Scientist: The target is a helix-turn-helix DNA binding domain protein from Julieunavirus.

Target sequence: MSPREEVGLPKYPDVEVELLGQDGNGFGIVAKVQRALRQAGVPAAEVTAYVNEATDGDYDNLLAVTGQWITIR

Starting antibody Fv: VH: QVQLVQSGAEVKKPGESLKISCKGSGYTSTKVSDGWVRQKPGKGLEWVGIIDLDVSLTRYSPSFQGLVTFSADKSSSTAYLQWSSLQASDTAIYYCARALDRDGVYTYGVWGQGTTVTVSS VL: QSVLTQPPSASGTPGQRVTISCSGGSSNIGSSDVNWYQQLPATAPKLLIYNNNKRASGVSDRFSGSKSGTSASLAISGLQSVDEADYFCAALDRSFMHLLFGGGTKLTVL

Modelled complex:
């Protein structure tokens, strides 16, 4: 468990991504988050780390990793 | 009004490389995703994968992972499908298709006319 | 591996109603919307039905879609010779973020 997860906040809490209740569209979610992280000035290596973590598993893993990195609204 | 125009038919030999294109027109947003779909002669549709043209995020079908590469030029709304070494089994029609929107990435509302790729010795 | 199952063929006479089934599992049809594509001979596929039961722009109301559990159905009422085509269902596999197509159903109008 990383230090950021210990405090219960996402790694980039000021980066907010809206999930419109769209079920099963994990590719679209990752693309939105990748764009939001880049626009917030997050380093490319960190953006790549998010993408790798989010896509290394099933949809539930994708949602869990997404919530660990940014604020889902 | 969006149209997808694909590059012309290709006749190649096994082992040769190939890059085919799919150019969108009538669309000003770069926040689009294009899928690639293969259809072998007399067979059904096979999903090859998808690319987000804005961020270059890609997802490949397991059957194509490591066999093809997607790329995109978002300023020209063009997606590319590329082989480093064609095989005879790659002979097929390859379609590109554009998702209705980002949230509908698996709903292909606009299709290109297809690019026929023939690989024979 | 995960493939959506369709009958390979279907047939009817003009004016009849025909249905084409599409069978999958909990990780695809059971948890994701189903789309249907029509492919007329020697042409590119065309979106027919999306989100289980919504007709794409310009699609006749003779076409309808439905979904129940892990199965989906395309119905064509008032069958016409121009409906002779291949029909493919599609759904996202939510576990792996891969799009699945059914094997296709060749519809013949007798």
């Amino acid at each position: 468990m990383s230090p950021r997860e210990e405090v219960g906040l996402p790694k980039y809490p000021d980066v907010e991504v809206e999930l419109l209740g769209q079920d099963g569209n994990g590719f679209g979610i990752v693309a939105k988050v990748q764009r939001a992280l880049r626009q917030a000035g997050v380093p490319a290596a960190e953006v790549t780390a998010y993408v790798n973590e989010a896509t290394d598993g099933d949809y539930d893993n994708l949602l869990a990793v997404t919530g660990q990195w940014i604020t889902i609204r | 009004q969006v149209q997808l125009v694909q590059s012309g038919a290709e006749v190649k030999k096994p082992g040769e490389s190939l890059k085919i294109s799919c150019k969108g027109s009538g669309y000003t947003s770069t926040k689009v995703s294009d899928g690639w779909v293969r259809q072998k002669p007399g067979k059904g549709l096979e999903w090859v994968g998808i690319i987000d043209l804005d961020v270059s995020l890609t997802r490949y079908s397991p059957s194509f992972q490591g066999l093809v590469t997607f790329s995109a030029d978002k300023s020209s709304s063009t997606a590319y499908l590329q082989w480093s070494s064609l095989q005879a089994s790659d002979t097929a029609i390859y379609y590109c298709a554009r998702a209705l929107d980002r949230d509908g990435v698996y709903t292909y509302g606009v299709w290109g006319q297809g690019t026929t790729v023939t690989v024979s010795s | 591996q995960s493939v959506l199952t369709q009958p390979p063929s279907a047939s009817g006479t003009p004016g009849q109603r025909v249905t084409i089934s599409c069978s999958g599992g909990s990780s695809n049809i059971g948890s994701s919307d189903v789309n249907w594509y029509q492919q007329l001979p020697a042409t590119a596929p065309k979106l027919l039905i999306y989100n289980n039961n919504k007709r794409a722009s310009g699609v006749s109301d003779r076409f309808s879609g439905s979904k129940s559990g892990t199965s989906a159905s395309l119905a064509i009422s008032g069958l016409q010779s121009v409906d002779e085509a291949d029909y493919f269902c599609a759904a996202l596999d939510r576990s792996f973020m891969h799009l699945l197509f059914g094997g296709g159903t060749k519809l013949t109008v007798l």

Colleague: All structures and binding effects here are model predictions, with no assay behind them.

Scientist: The first mutant is HC S33Y/L57D/T58V, numbering sequentially along each chain, with HC and LC marking the antibody's heavy and light chains. HC Leu57 rests against target Phe27, Val30 and Ala31, while HC Ser33 and Thr58 graze that phenylalanine. Does affinity go up or down?

Colleague: Sharply down, the model predicts, with no reliable pose. Putting a charge against that hydrophobic patch is a plausible cause, though the mutations aren't separated.

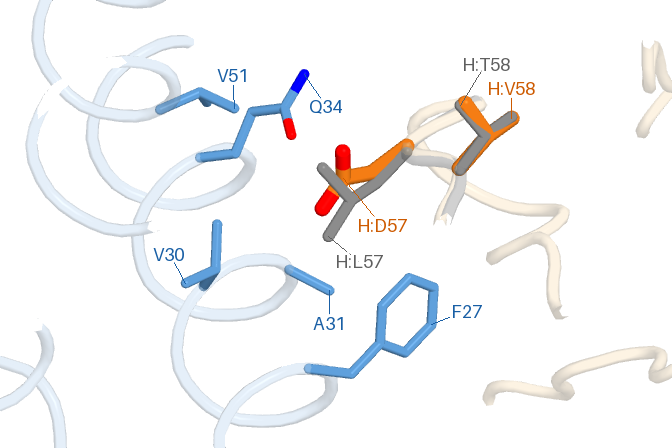
HC L57D/T58V overlaid on the earlier pose near target Phe27, Val30 and Ala31, with old side chains gray, new ones orange and target residues blue. Only one of the repeated predictions is pictured each time, with dashes for its possible hydrogen bonds; the text counts only contacts that most of the models share.

Scientist: HC Asp52 touches target Phe27 and Ala31, and LC Arg94 touches target Gly24 and Tyr59. Briefly: HC D52G with LC R94L, and binding?

Colleague: Predicted to impair it. The pose is too uncertain for contacts to explain why.

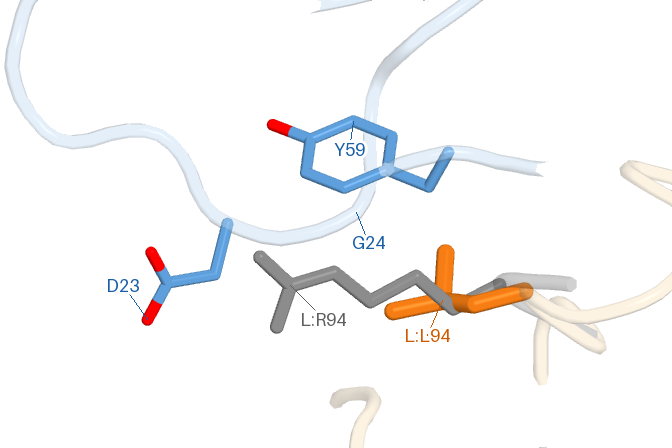
LC R94L overlaid on the earlier pose near target Gly24 and Tyr59.

Scientist: HC Thr58 grazes target Phe27, and HC Asp103 has a backbone hydrogen bond with target Asn25. Does HC T58E/D103Y improve affinity?

Colleague: No, predicted affinity drops steeply, and no dependable pose emerges. Tyrosine may be too bulky for the aspartate's place in CDR-H3.

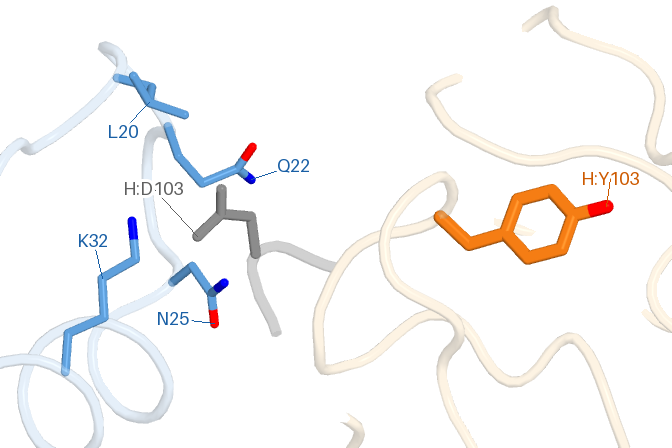
HC D103Y overlaid on the earlier pose near target Asn25 and Lys32.

Scientist: HC Ile50 contacts target Phe27, and HC Arg102 sits near target Arg35. What is the expected effect of HC I50F/R102T?

Colleague: It's expected to enhance binding, and becomes the incumbent. HC Phe50 meets target Phe27, while HC Thr102 makes no lasting contact. Aromatic packing and relief of charge repulsion could both contribute.

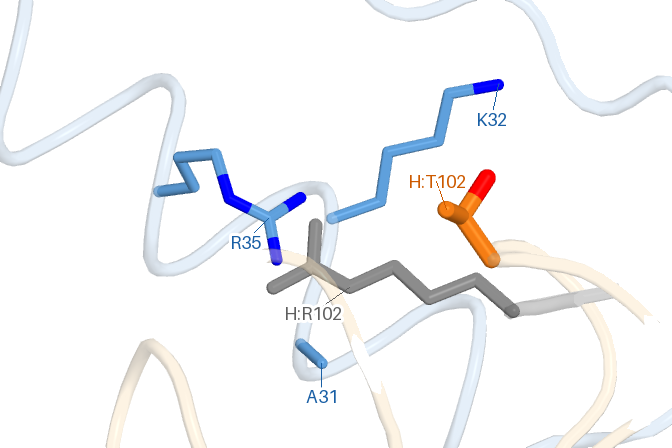
HC R102T with target Ala31, Lys32 and Arg35.

Scientist: HC Val55 lies against the target helix at Ala31, Gln34 and Arg35. LC Met97 touches target Gly26, Phe27, Asp58 and Tyr59. Any penalty from HC V55S with LC M97L?

Colleague: Yes, a large predicted penalty, with the pose unresolved. Serine offers less hydrophobic surface, and branched leucine may not fit where flexible methionine does.

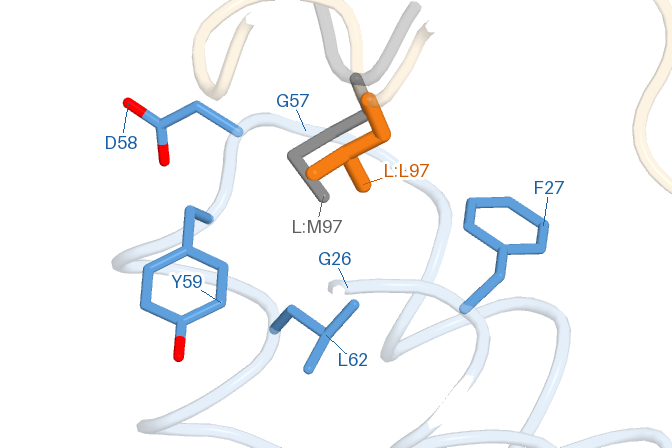
LC M97L with target Phe27, Asp58 and Tyr59.

Scientist: LC Leu92 skims target Gly24 and Gly26, and LC Ser95 skims target Gly57 and Asp58. Does LC L92P/S95K make a better or worse binder?

Colleague: A better one, by prediction, so both mutations carry forward. Their contacts remain marginal and explain little. Proline might stiffen CDR-L3, and lysine might attract target Asp58.

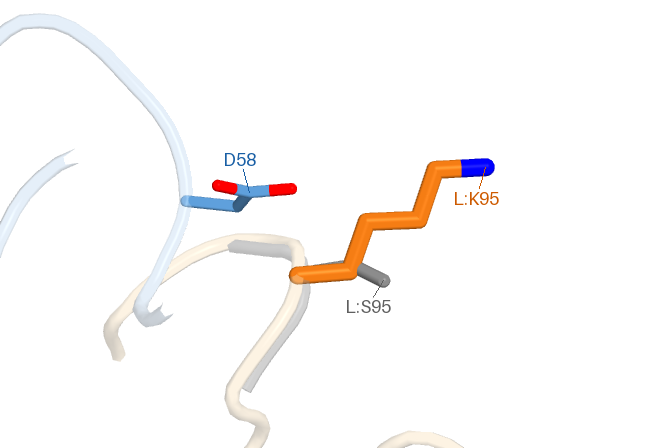
LC S95K with target Asp58.

Scientist: HC Asp103 now forms salt bridges with target Lys32 and Arg35. HC Val55 sits on that helix, and HC Arg59 touches target Phe27. Does HC V55F/R59S/D103E push affinity up or down?

Colleague: Far down, as modelled. HC Ser59 still touches target Phe27, but HC Phe55 meets target Arg35 and Arg38, leaving Ala31 and Gln34. HC Glu103 has no steady partner, suggesting that charge alone isn't enough there.

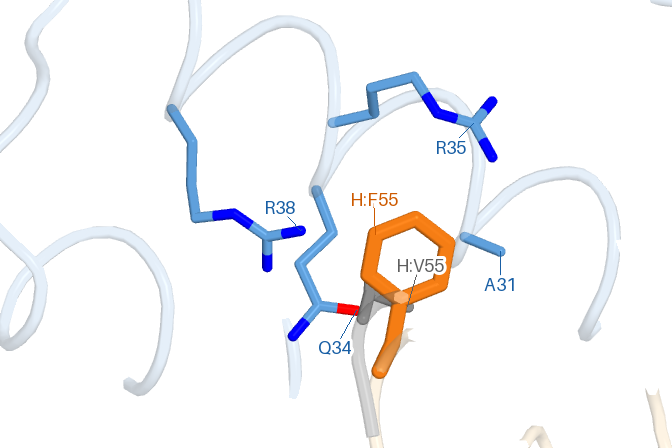
HC V55F with target Ala31, Gln34, Arg35 and Arg38.

Scientist: LC Arg94 leans on target Tyr59, their backbones hydrogen-bonded, while LC His98 has no stable contact. LC R94K/H98L and binding?

Colleague: Essentially no predicted effect, so the incumbent stays. LC Lys94 keeps both interactions and touches target Gly24, while LC Leu98 remains unengaged. Another long, positive side chain apparently serves as well.

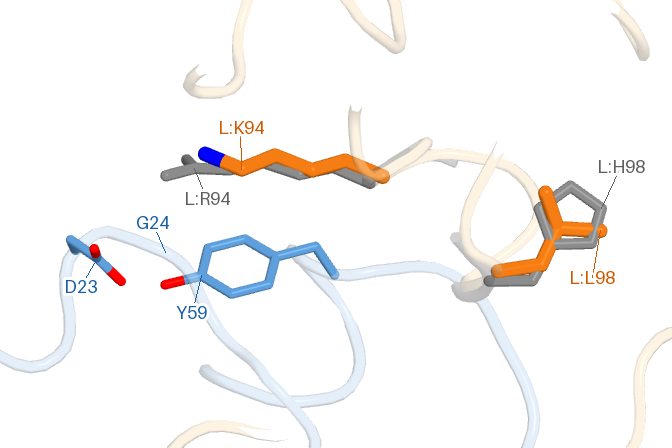
LC R94K/H98L with target Asp23, Gly24 and Tyr59.

Scientist: HC V55Q with LC R94M/M97V changes the valine on the helix and both LC residues against target Tyr59. Does affinity improve?

Colleague: No, computed affinity falls greatly, and the pose shifts. HC Gln55 disengages, LC Met94 meets target Gly26 and Leu62, and LC Val97 meets target Phe27 and Thr55. The salt bridge from HC Asp54 to target Arg35 also goes, so several anchors seem to fail together.

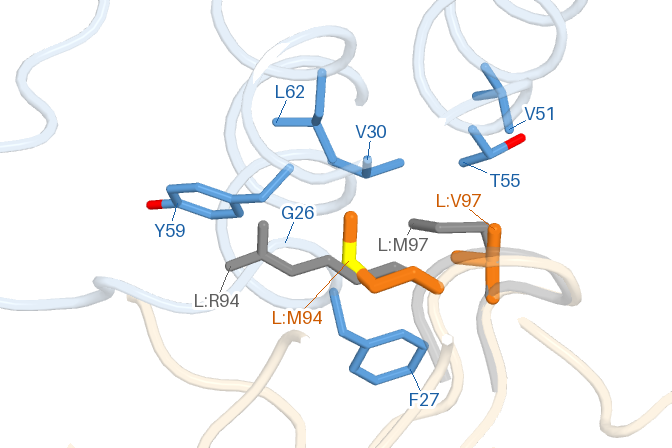
LC R94M/M97V near target Gly26, Phe27, Thr55 and Leu62, with the old binder overlaid on the new pose.

Scientist: In the incumbent, HC Asp54 pairs with target Arg35, and LC Arg94 holds target Tyr59. Any penalty from HC D54R with LC R94W?

Colleague: Yes, a heavy one is predicted, without a trustworthy pose. The charge reversal probably turns attraction into repulsion, though tryptophan's bulk could also hurt.

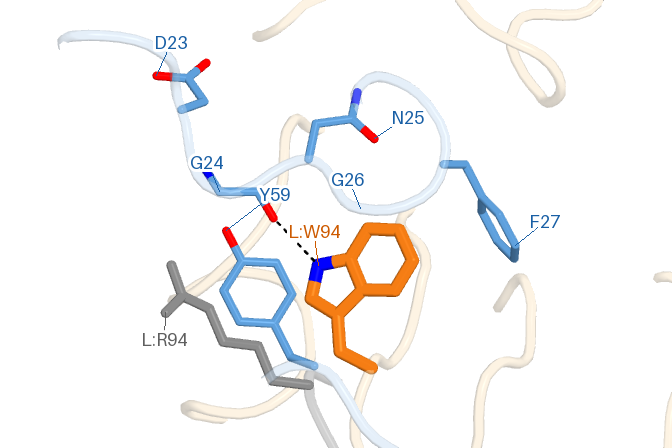
LC R94W with target Gly24, Asn25 and Tyr59.

Scientist: HC Lys31 touches target Arg35, HC Arg59 touches target Phe27, and HC Asp103 engages target Asn25, Lys32 and Arg35. What should I expect from HC K31R/R59I/D103L?

Colleague: It's expected to diminish binding. HC Arg31 and Ile59 keep the same partners, including the like-charge pairing, but HC Leu103 disengages and HC Leu57 leaves target Phe27. Losing the salt bridges likely matters.

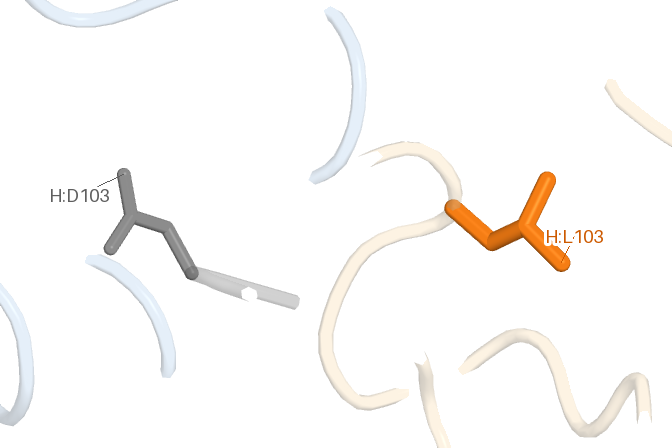
HC D103L, with the old binder overlaid on the new pose and no target residue close enough to draw.

Scientist: HC D54L/L57F with LC R94S alters the respective partners of target Arg35, the Phe27 patch and Tyr59. A better or worse binder?

Colleague: Much worse in the prediction, with no settled pose. Leucine cannot form the salt bridge, phenylalanine may crowd the patch, and serine offers little packing. Any of these could contribute.

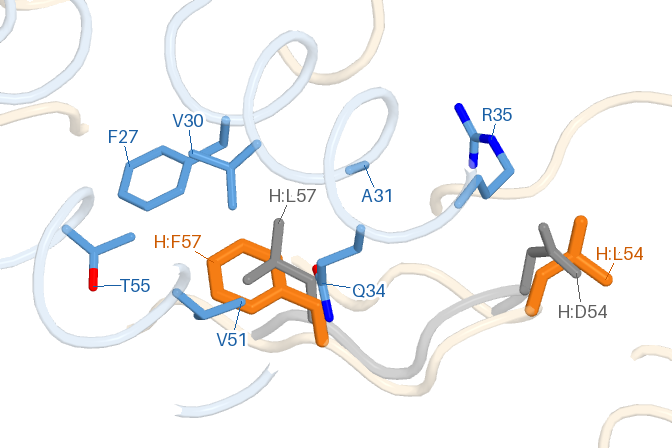
HC D54L/L57F overlaid on the earlier pose near target Phe27, Val30 and Arg35.

Scientist: HC Leu57 covers target Phe27, Val30 and Ala31, while HC Gly104 and Tyr106 only brush the target around Asn25. Does HC L57S/G104N/Y106F move affinity up or down?

Colleague: Steeply down, by prediction. HC Ser57 merely grazes target Gln34, and HC Asn104 grazes target Asp23. HC Phe106 touches target Asn25 and makes a backbone hydrogen bond with Asp23. Lost leucine packing is the likeliest cost.

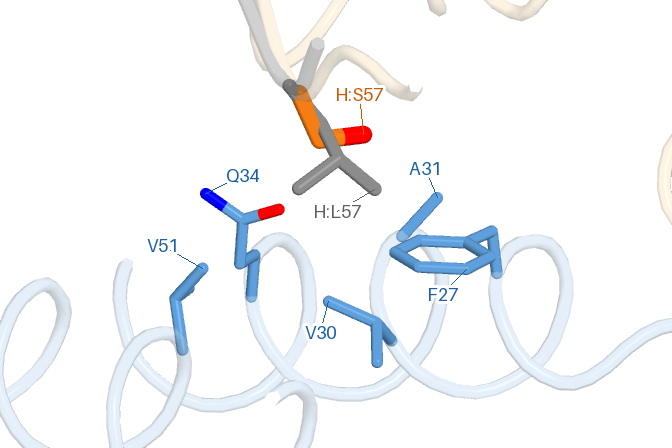
HC L57S with target Phe27, Val30, Ala31 and Gln34.

Scientist: HC F50W/G104N/Y106F combines those lightly engaged loop positions with the ring touching target Phe27. Its effect on binding?

Colleague: A large predicted improvement, making this the incumbent. HC Trp50 lies against target Phe27, HC Asn104 contacts target Asp23, and HC Val105 and Phe106 make backbone hydrogen bonds with that aspartate. The broader ring and rearranged loop may both help. The previous mutant shares the loop mutations, so the gap between them comes from gaining HC Trp50, keeping HC Leu57, or both.

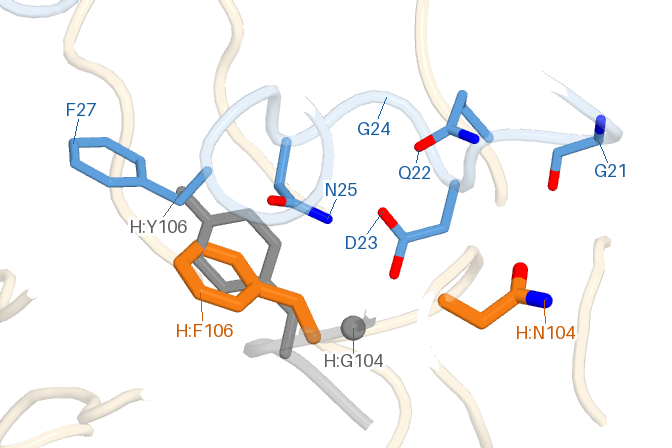
HC G104N/Y106F with target Asp23, Asn25 and Phe27.

Scientist: HC Asp103 now touches target Leu20, hydrogen-bonds with Gln22 and Asp23, and pairs with Lys32. HC Leu57 still covers its patch. Does HC L57Y/D103Y improve affinity?

Colleague: No, modelled affinity drops sharply. HC Tyr57 reaches target Val30, Val51 and Thr55. HC Tyr103 touches target Gln22 and Lys32, with backbone bonds to Phe27 and Gly28. But the salt bridge disappears, and HC Trp50 and Arg59 leave target Phe27. The new rings seem to displace more valuable contacts.

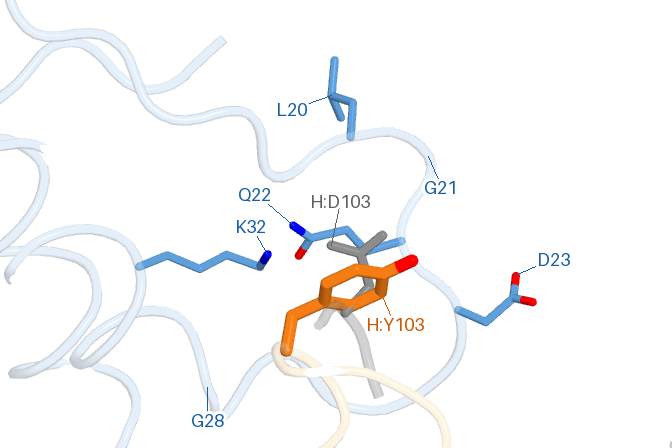
HC D103Y with target Gln22, Gly28 and Lys32.

Scientist: Starting from those same incumbent contacts, any penalty from HC L57K/D103W?

Colleague: Yes, a severe predicted penalty, and no reliable pose. Lysine probably suits the hydrophobic patch poorly, and tryptophan cannot form a salt bridge with target Lys32.

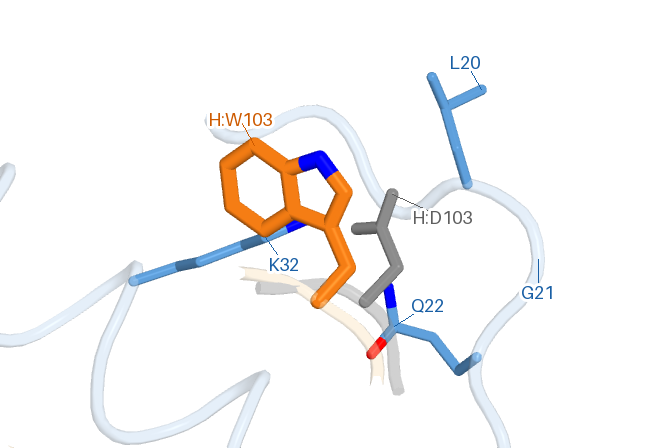
HC D103W overlaid on the earlier pose near target Leu20, Gln22 and Lys32.

Scientist: Which design comes out best?

Colleague: The one carrying HC I50W/R102T/G104N/Y106F and LC L92P/S95K. It's predicted to bind far better than the start, with a confidently modelled interface.

Final sequence: VH: QVQLVQSGAEVKKPGESLKISCKGSGYTSTKVSDGWVRQKPGKGLEWVGWIDLDVSLTRYSPSFQGLVTFSADKSSSTAYLQWSSLQASDTAIYYCARALDTDNVFTYGVWGQGTTVTVSS VL: QSVLTQPPSASGTPGQRVTISCSGGSSNIGSSDVNWYQQLPATAPKLLIYNNNKRASGVSDRFSGSKSGTSASLAISGLQSVDEADYFCAAPDRKFMHLLFGGGTKLTVL

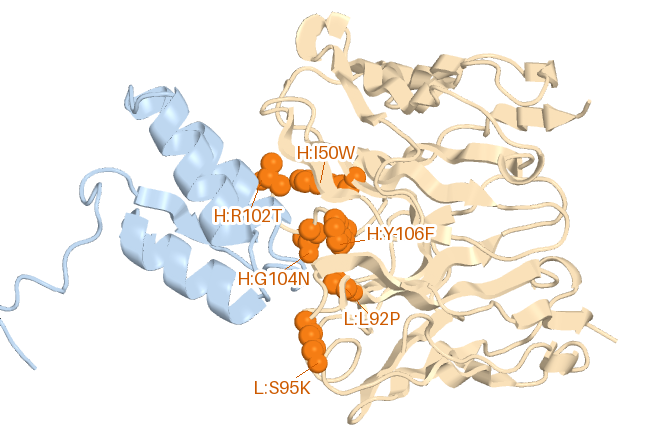
The final complex, with the target pale blue, the binder pale orange and side chains differing from the start as orange spheres.

Scientist: So what does this target want from a binder?

Colleague: The predictions favor surrounding target Phe27 with a large aromatic at HC 50, leucine at HC 57 and methionine at LC 97, with compact HC Val55 against the helix. They favor aspartates facing that helix's positive charges: HC Asp52 and Asp54 for target Arg35, and HC Asp103 for target Lys32. A neutral HC 102 likely avoids repulsion.

They also favor a CDR-H3 that hydrogen-bonds to target Asp23, and arginine or lysine at LC 94 beside target Tyr59. Because the mutations come in groups, these individual preferences are inferences. The predictions argue against polar, charged or aromatic replacements for HC Leu57, polar or bulky ones for HC Val55, and giving up HC Asp54 or Asp103, the latter even for glutamate.